Client: The target is a thymidylate kinase-like domain-containing protein from Bacteria candidate phyla.

Target sequence: MGYKRIEIDGNDGTGKTTRVKFLKKMYPGYEILDRGLLSQWVMEDFRFNGGYQIDQLMGFREDTLYITLYTTVEKSQERIVKRGDSLDEEYHNKEDLRKYNARFAFLAQHERVNFIKSDDFVESMEQICSLIDSD

Starting minibinder: MSKFDSESDEDEFEDLLEILEEVAEEMGLPKKALRKLFEKAPKLKMPPSEFAAKAIVLIKELAKSGSSDDDDDDFVERVFRRRDRDR

Modelled complex:
């Protein structure tokens, strides 16, 4: 009847994984993914320096709620360090985090994308739950 | 089929504890209060999904109070004794 599936997309360090884990407990009847269509597009556009070719953004599903989390580069770095995975060479590159942020923000102009600031856990979760519950 | 999911509720609550400890670390909240709450969670007779939703409210109240902690038991008791009044 409404959405059956929720994709949580966003840059490294936006808090996707923790929120996905929590949402899976709150909404056990939904398929909830950590990264999906939008993250895949951003990775591909970044890898090929594709210049924001929005025409290649295809495959939106009618049964899926698309959410993109965002925050500042500084907050992303702070979260990556706090998670304690000292193996993460890629996150210390602030330039890459900025490039990913720009791409996710560009995609957020699409009518199907819900762009949610993830600086505060409670506020972001309340917004996500509102979207799920209002469907 | 969902009538047998209640046997896995204890595992779900343990997973929730791990997740909430991650949240508490991110927000700088007292982990003791959350752990005491979760030791009682299986006895609250509510499904894990309802408990998770109420845990967001608890986290919000803990963040607003700002006080840590000599009286963690009293704080948790205050939050969960804050019930809707009778009608």
């Amino acid at each position: 009847m409404g959405y059956k599936r929720i994709e949580i997309d966003g840059n490294d360090g936006t808090g996707k994984t923790t929120r996905v884990k929590f949402l899976k407990k709150m909404y056990p009847g939904y398929e909830i993914l950590d990264r999906g269509l939008l993250s895949q597009w951003v990775m591909e556009d970044f890898r090929f320096n594709g210049g924001y070719q929005i025409d290649q953004l295809m495959g939106f599903r009618e049964d899926t709620l698309y959410i993109t989390l965002y925050t500042t580069v500084e907050k992303s770095q702070e979260r990556i360090v706090k998670r304690g995975d000292s193996l993460d060479e890629e996150y210390h590159n602030k330039e890459d985090l900025r490039k990913y942020n720009a791409r996710f923000a560009f995609l957020a102009q699409h009518e199907r994308v819900n762009f949610i600031k993830s600086d505060d856990f409670v506020e972001s979760m309340e917004q996500i739950c509102s979207l799920i519950d209002s469907d | 089929m969902s009538k047998f999911d209640s046997e896995s509720d204890e595992d779900e609550f343990e997973d929730l504890l791990e997740i909430l400890e991650e949240v508490a670390e991110e927000m700088g909240l007292p982990k003791k209060a959350l752990r005491k709450l979760f030791e009682k969670a299986p006895k609250l007779k509510m499904p894990p999904s309802e408990f998770a939703a109420k845990a967001i409210v608890l986290i919000k109240e803990l963040a607003k109070s700002g006080s840590s902690d000599d009286d963690d038991d009293d704080f948790v008791e205050r939050v969960f004794r804050r019930r809707d009044r009778d009608r």

Consultant: Every structure and outcome here is computed, and none rests on a binding measurement.

Client: The binder's Glu22, in helix 1, hydrogen-bonds to the target's Thr18 and forms a salt bridge with its Lys21. Does E22R reduce predicted binding?

Consultant: Yes, it reduces it, and the mutant has no reliable pose. Arginine probably brings a positive charge too close to Lys21. The starting design remains the reference, our best so far.

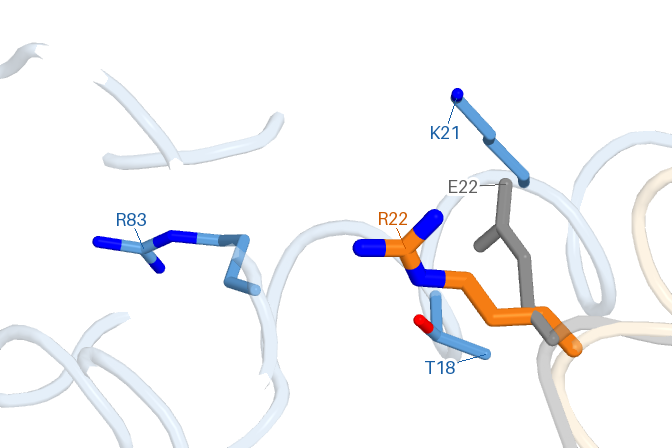
E22R near the target's Thr18, Lys21 and Arg83, with the old side chain gray, the new one orange and target residues blue. These views use one predicted model apiece and draw its polar contacts as dashes; the text follows the consensus of the predictions, so the two can differ.

Client: Rate E22D, at the same glutamate facing Thr18 and Lys21, as positive, negative, or null for predicted affinity.

Consultant: Null, most likely, so Glu22 stays. Aspartate only grazes Thr18 and loses the salt bridge, while the binder's Val23 picks up the target's Phe22. Avoiding a positive charge here may matter more than making that bridge.

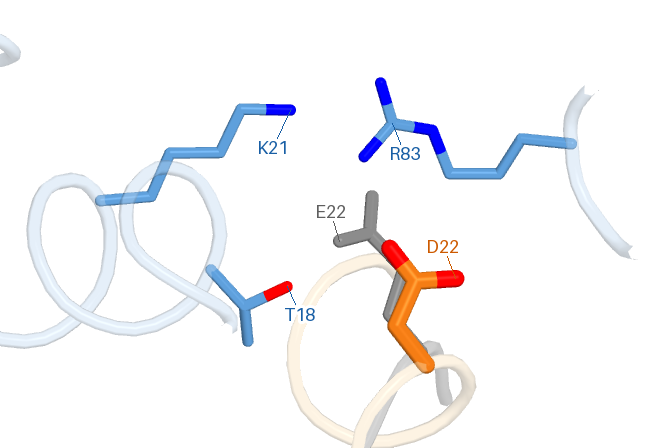
E22D beside the target's Thr18, Lys21 and Arg83.

Client: In binder helix 3, Ile56 rests against the target's Phe22, Met26 and Met125. Is I56L harmful or helpful?

Consultant: Helpful, the predictions suggest, and this becomes the reference. Leucine keeps the same partners, while the binder's Val23 gains contact with Phe22 and its Glu26 with the target's Phe121. Leucine branches farther from the backbone and favors helices, which may let the binder settle better on this hydrophobic patch.

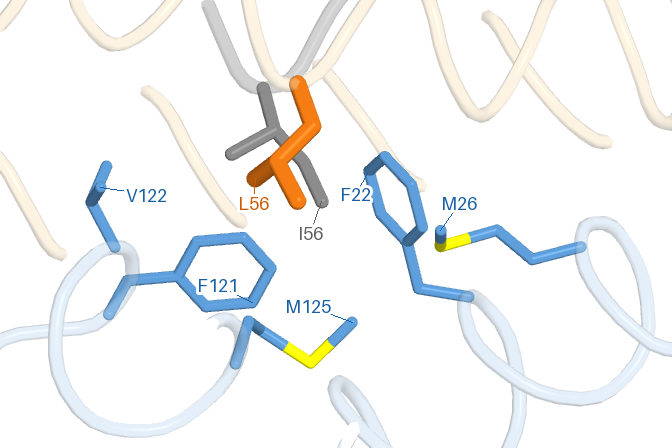
I56L among the target's Phe22, Met26, Phe121, Val122 and Met125.

Client: In the reference, the binder's Ile59 just brushes the target's Phe22 and Val122. Does I59T reduce predicted binding?

Consultant: Yes, it does, so Ile59 stays. Threonine retains only a faint touch on Val122. Even a light contact may help cover the hydrophobic patch, a job that suits a smaller, more polar side chain poorly.

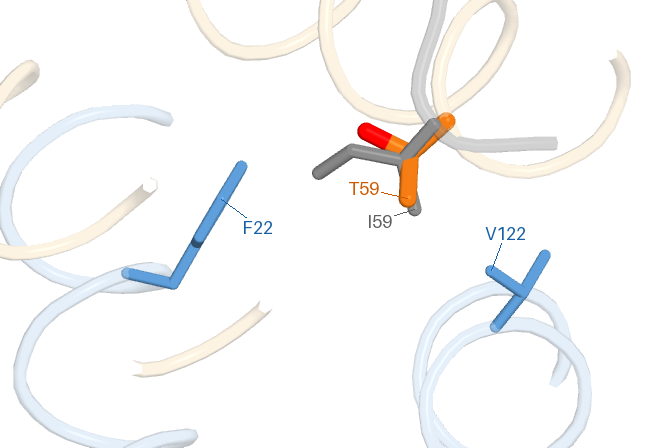
I59T with the target's Phe22 and Val122.

Client: The binder's Lys60 lies against the target's Val122 and forms a salt bridge with its Glu126. How would you rate K60R?

Consultant: Null for predicted affinity, most likely, and Lys60 is retained. Arginine keeps both interactions and also packs against Glu126. Either residue seems to supply what is useful, a long stem ending in a positive charge.

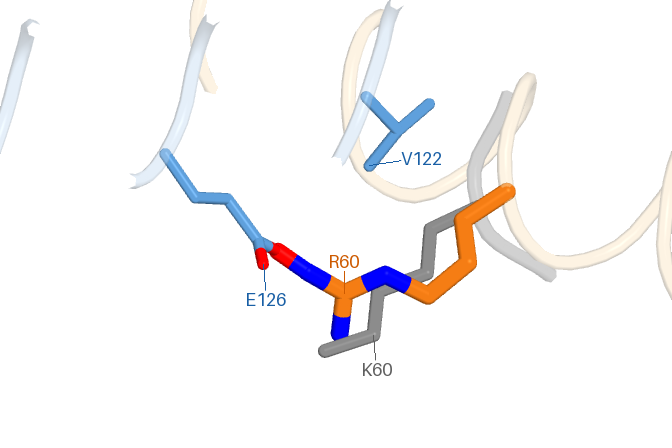
K60R next to the target's Val122 and Glu126.

Client: In binder helix 1, Leu16 contacts the target's Lys25, and Leu20 its Phe22. Is L16F+L20W harmful or helpful?

Consultant: Harmful in the modelling, and the pair is dropped. No dependable pose emerges. Two larger rings may crowd the interface, but this mutant alone cannot say which is responsible.

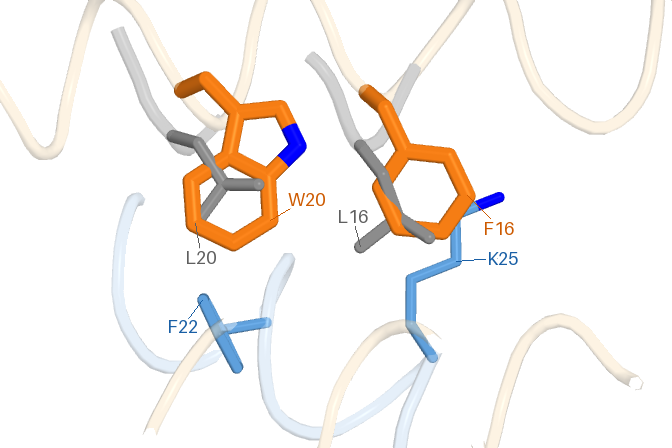
L16F+L20W with the target's Phe22 and Lys25.

Client: Take L16F alone, replacing the leucine that leans on Lys25. Does it reduce predicted binding?

Consultant: No, it increases it, giving a new reference. Phe16 reaches the target's Phe22 as well as Lys25, although the binder's Asp15 loses its salt bridge to Lys25. The added aromatic contact may account for the gain. That points to Trp20, alone or combined with Phe16, as the trouble in the double mutant.

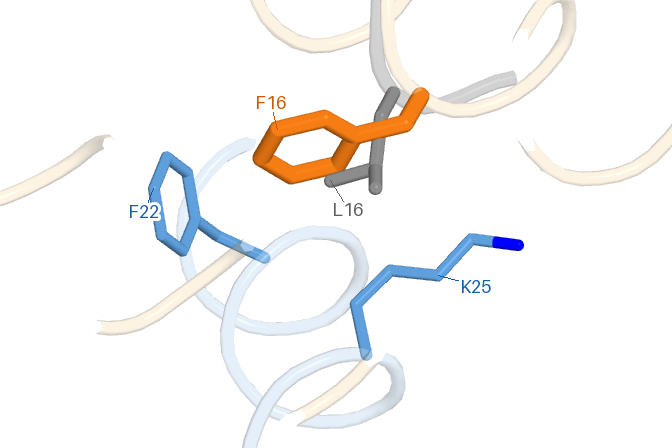
L16F facing the target's Phe22 and Lys25.

Client: The binder's Asp15 now hardly reaches Lys25, and its Ala53, in helix 3, only skims the target's Met26. What is your rating for D15E+A53K?

Consultant: Positive for predicted affinity, most likely, and both enter the reference. Glu15 lies along Lys25 and restores the salt bridge, while Lys53 packs against the target's Met26 and Tyr27. Longer side chains plausibly close both gaps, but this comparison cannot divide the credit.

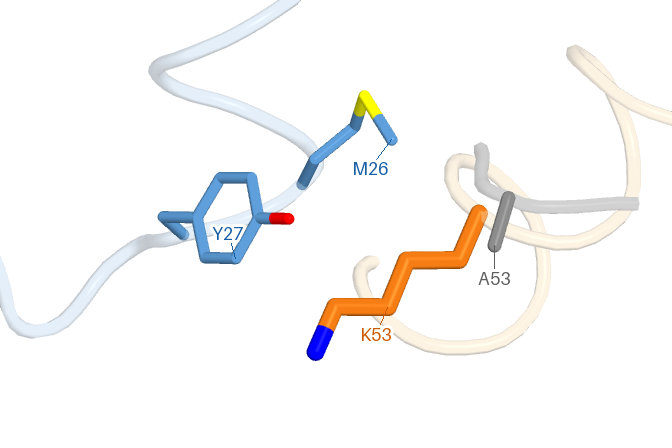
A53K beside the target's Met26 and Tyr27.

Client: The binder's Ile19, in helix 1, nestles against the target's Lys21, Phe22 and Lys25. Is I19D harmful or helpful?

Consultant: Very harmful, by the predictions, so Ile19 stays. The mutant finds no convincing pose. Nearby lysines might seem to invite an acid, but isoleucine probably covers their hydrocarbon stems and the Phe22 ring, where a short, charged group would be costly to bury.

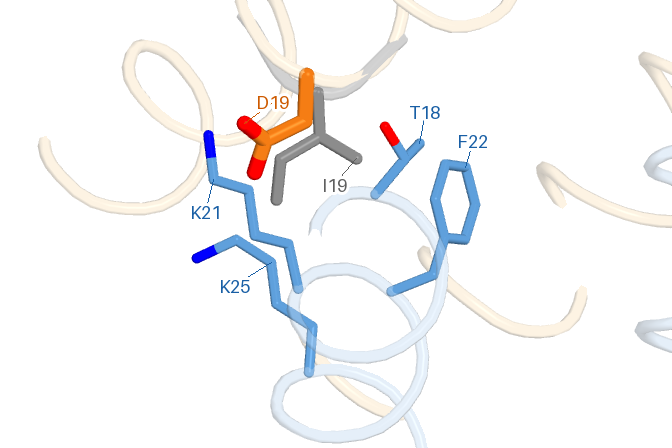
I19D with the target's Thr18, Lys21, Phe22 and Lys25.

Client: Does I19L, at that same isoleucine against Lys21, Phe22 and Lys25, reduce predicted binding?

Consultant: Yes, it reduces it, though less severely than aspartate, and the reference stands. Leucine keeps Lys21 and Phe22 but trades Lys25 for the target's Thr18, while the binder's Leu56 gains Phe121. Shape seems to matter here as well as hydrophobicity.

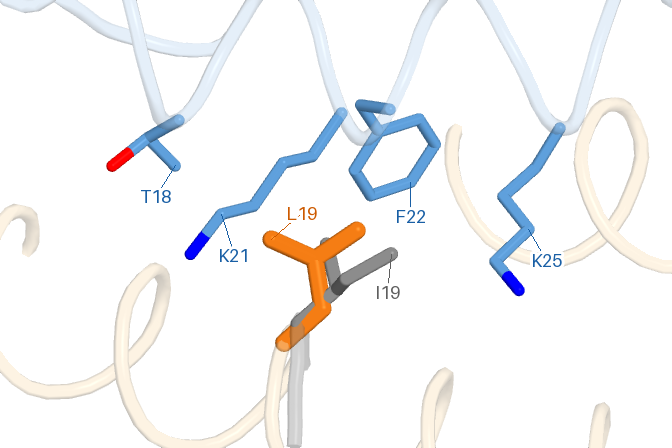
I19L amid the target's Thr18, Lys21, Phe22 and Lys25.

Client: The binder's Phe16 spans the target's Phe22 and Lys25. Rate F16I for predicted affinity.

Consultant: Null, most likely, and Phe16 remains. Isoleucine holds only Lys25. The binder's Glu26 also loses its salt bridge to the target's Arg19 and its contact with Phe121, and Leu56 comes away from Phe22. The contacts do not explain why these losses cost so little.

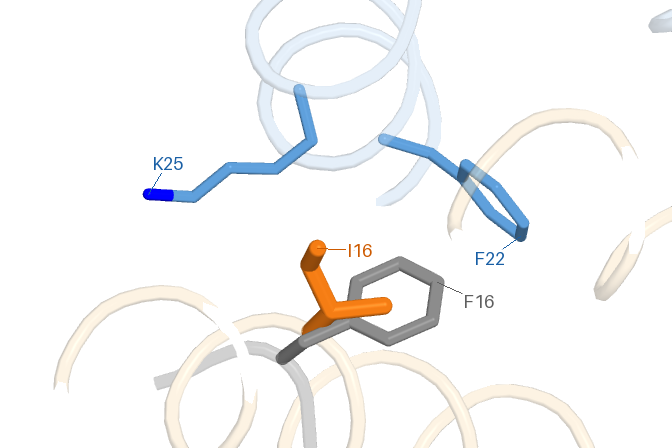
F16I near the target's Phe22 and Lys25.

Client: The binder's Ile19 sits on Lys21, Phe22 and Lys25, while its Glu25 has only a glancing contact with the target's Lys82. Is I19S+E25S harmful or helpful?

Consultant: Very harmful in the prediction, and neither is kept. The pose becomes unreliable. Given the other results at position 19, losing isoleucine's packing is the likelier cause, though a contribution from E25S cannot be excluded.

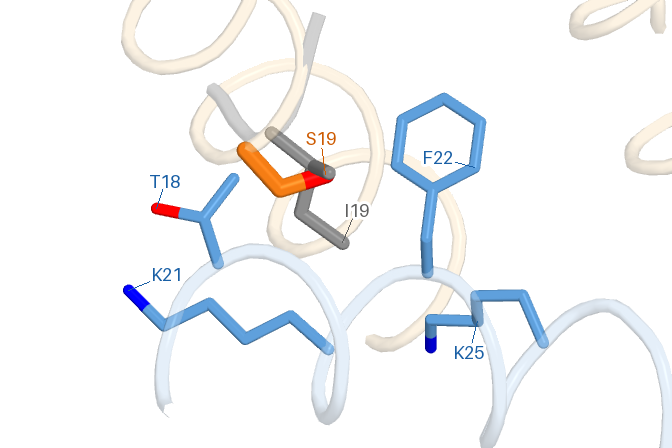
I19S with the target's Thr18, Lys21, Phe22 and Lys25.

Client: F16L returns the binder's ring on Phe22 and Lys25 to the original leucine. Does it reduce predicted binding?

Consultant: No, predicted binding holds, and the reference keeps Phe16. Leucine touches only Lys25, and the binder's Lys60 stops packing against Glu126. The ring's earlier advantage evidently depends on context, perhaps fading once Glu15 and Lys53 are present.

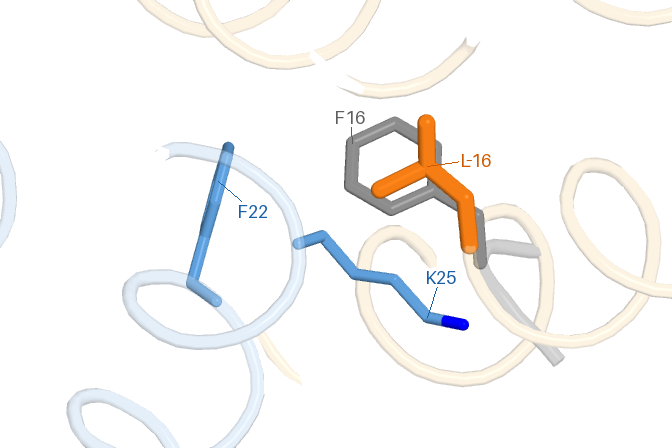
F16L alongside the target's Phe22 and Lys25.

Client: The binder's Glu15 packs against the target's Lys25 and pairs with its charge. Where do you place E15D?

Consultant: Null for predicted affinity, most likely, so Glu15 stays. Aspartate scarcely reaches Lys25, which suggests this salt bridge is dispensable. Since the mutant still carries Lys53, A53K probably supplies most of the gain from D15E+A53K.

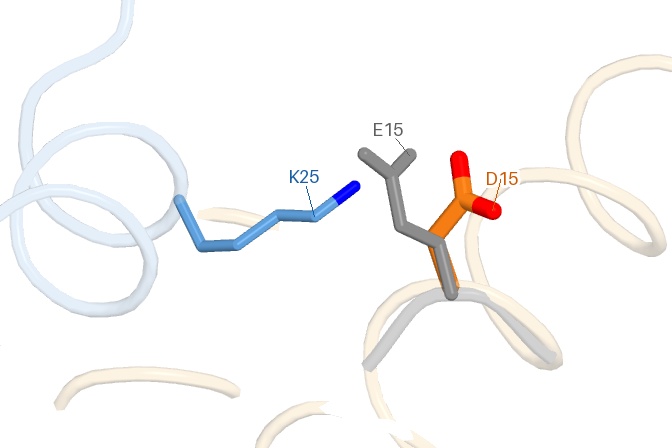
E15D opposite the target's Lys25.

Client: The binder's Ala63, in helix 3, makes no consistent contact with the target. Is A63K harmful or helpful?

Consultant: Helpful, according to the modelling, and it joins the reference. Lys63 forms a salt bridge with the target's loop residue Asp120 and lies against Val122. Lysine's reach and charge appear to extend the interface enough to outweigh the binder's Met27 losing contact with Phe121 and Val122.

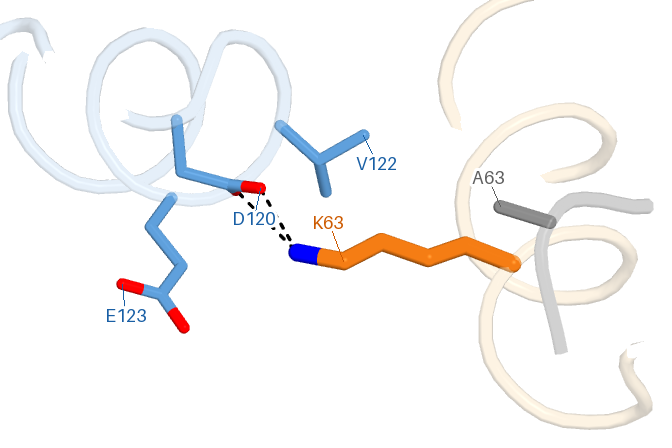
A63K near the target's Asp120, Val122 and Glu123.

Client: The binder's Leu56 covers the target's Phe22, Met26 and Met125. Does L56D reduce predicted binding?

Consultant: Yes, it reduces it sharply, and Leu56 stays. No trustworthy pose remains. Aspartate would presumably shed water against a nonpolar surface with no opposite charge to compensate, a penalty neither leucine nor isoleucine pays.

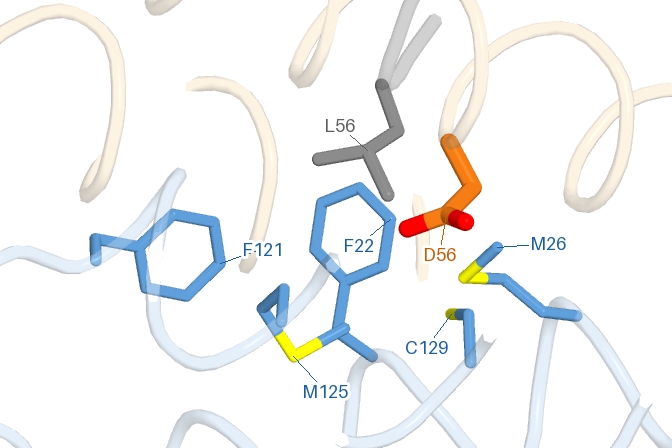
L56D laid onto the earlier design's pose, with the target's Phe22, Met26, Phe121, Met125 and Cys129.

Client: The binder's Glu12, in helix 1, rests on the target's Lys25 and makes a salt bridge with it. Rate E12Q for predicted affinity.

Consultant: Null, most likely, leaving Glu12 in place. Neutral glutamine keeps only a slight contact with Lys25. The bridge may add little because the binder's Glu15 offers that lysine another acidic partner.

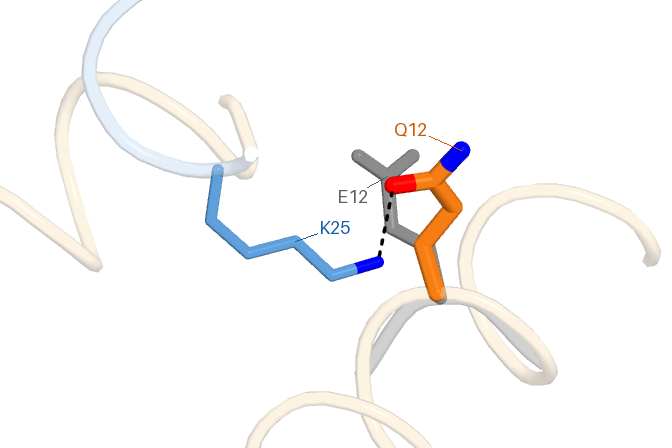
E12Q next to the target's Lys25.

Client: Which design comes out best overall?

Consultant: The one carrying D15E+L16F+A53K+I56L+A63K. It is predicted to be far better than the start, with a confidently modelled interface.

Its sequence is: MSKFDSESDEDEFEEFLEILEEVAEEMGLPKKALRKLFEKAPKLKMPPSEFAKKALVLIKELKKSGSSDDDDDDFVERVFRRRDRDR

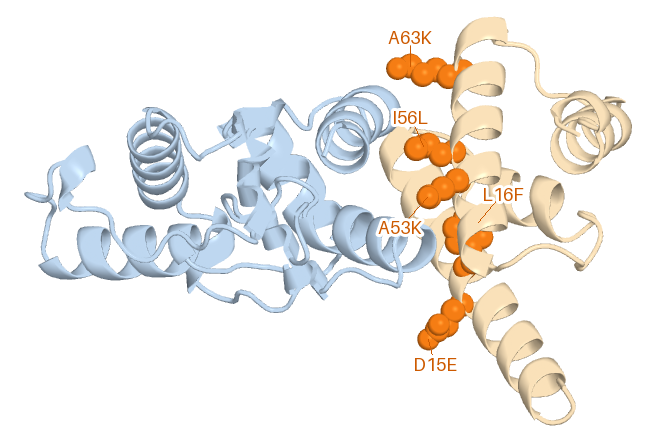
The whole final complex, with the target pale blue, the binder pale orange and side chains that differ from the start as orange spheres.

Client: What does this target want from a binder?

Consultant: The predictions favor hydrophobic cover over the target's Phe22, Met26, Met125 and neighboring lysine stems, supplied by binder helices 1 and 3. Binder positions 19 and 56 appear to carry the interface, with isoleucine preferred at 19 and leucine at 56. Isoleucine also beats threonine at 59. Position 16 accepts phenylalanine, leucine or isoleucine, with the ring ahead in only one setting.

Around that center, they favor long, positively charged binder side chains on helix 3: lysine at 53 against the target's Met26 and Tyr27, lysine or arginine at 60 facing Glu126, and lysine at 63 reaching Asp120. On helix 1, glutamates at 12, 15 and 22 complement the target's lysines, though each of their salt bridges seems individually expendable.

The changes to avoid, on these predictions, are aspartate at binder position 19 or 56, arginine at 22, and probably serine at 19 and tryptophan at 20, although those two appear only in double mutants.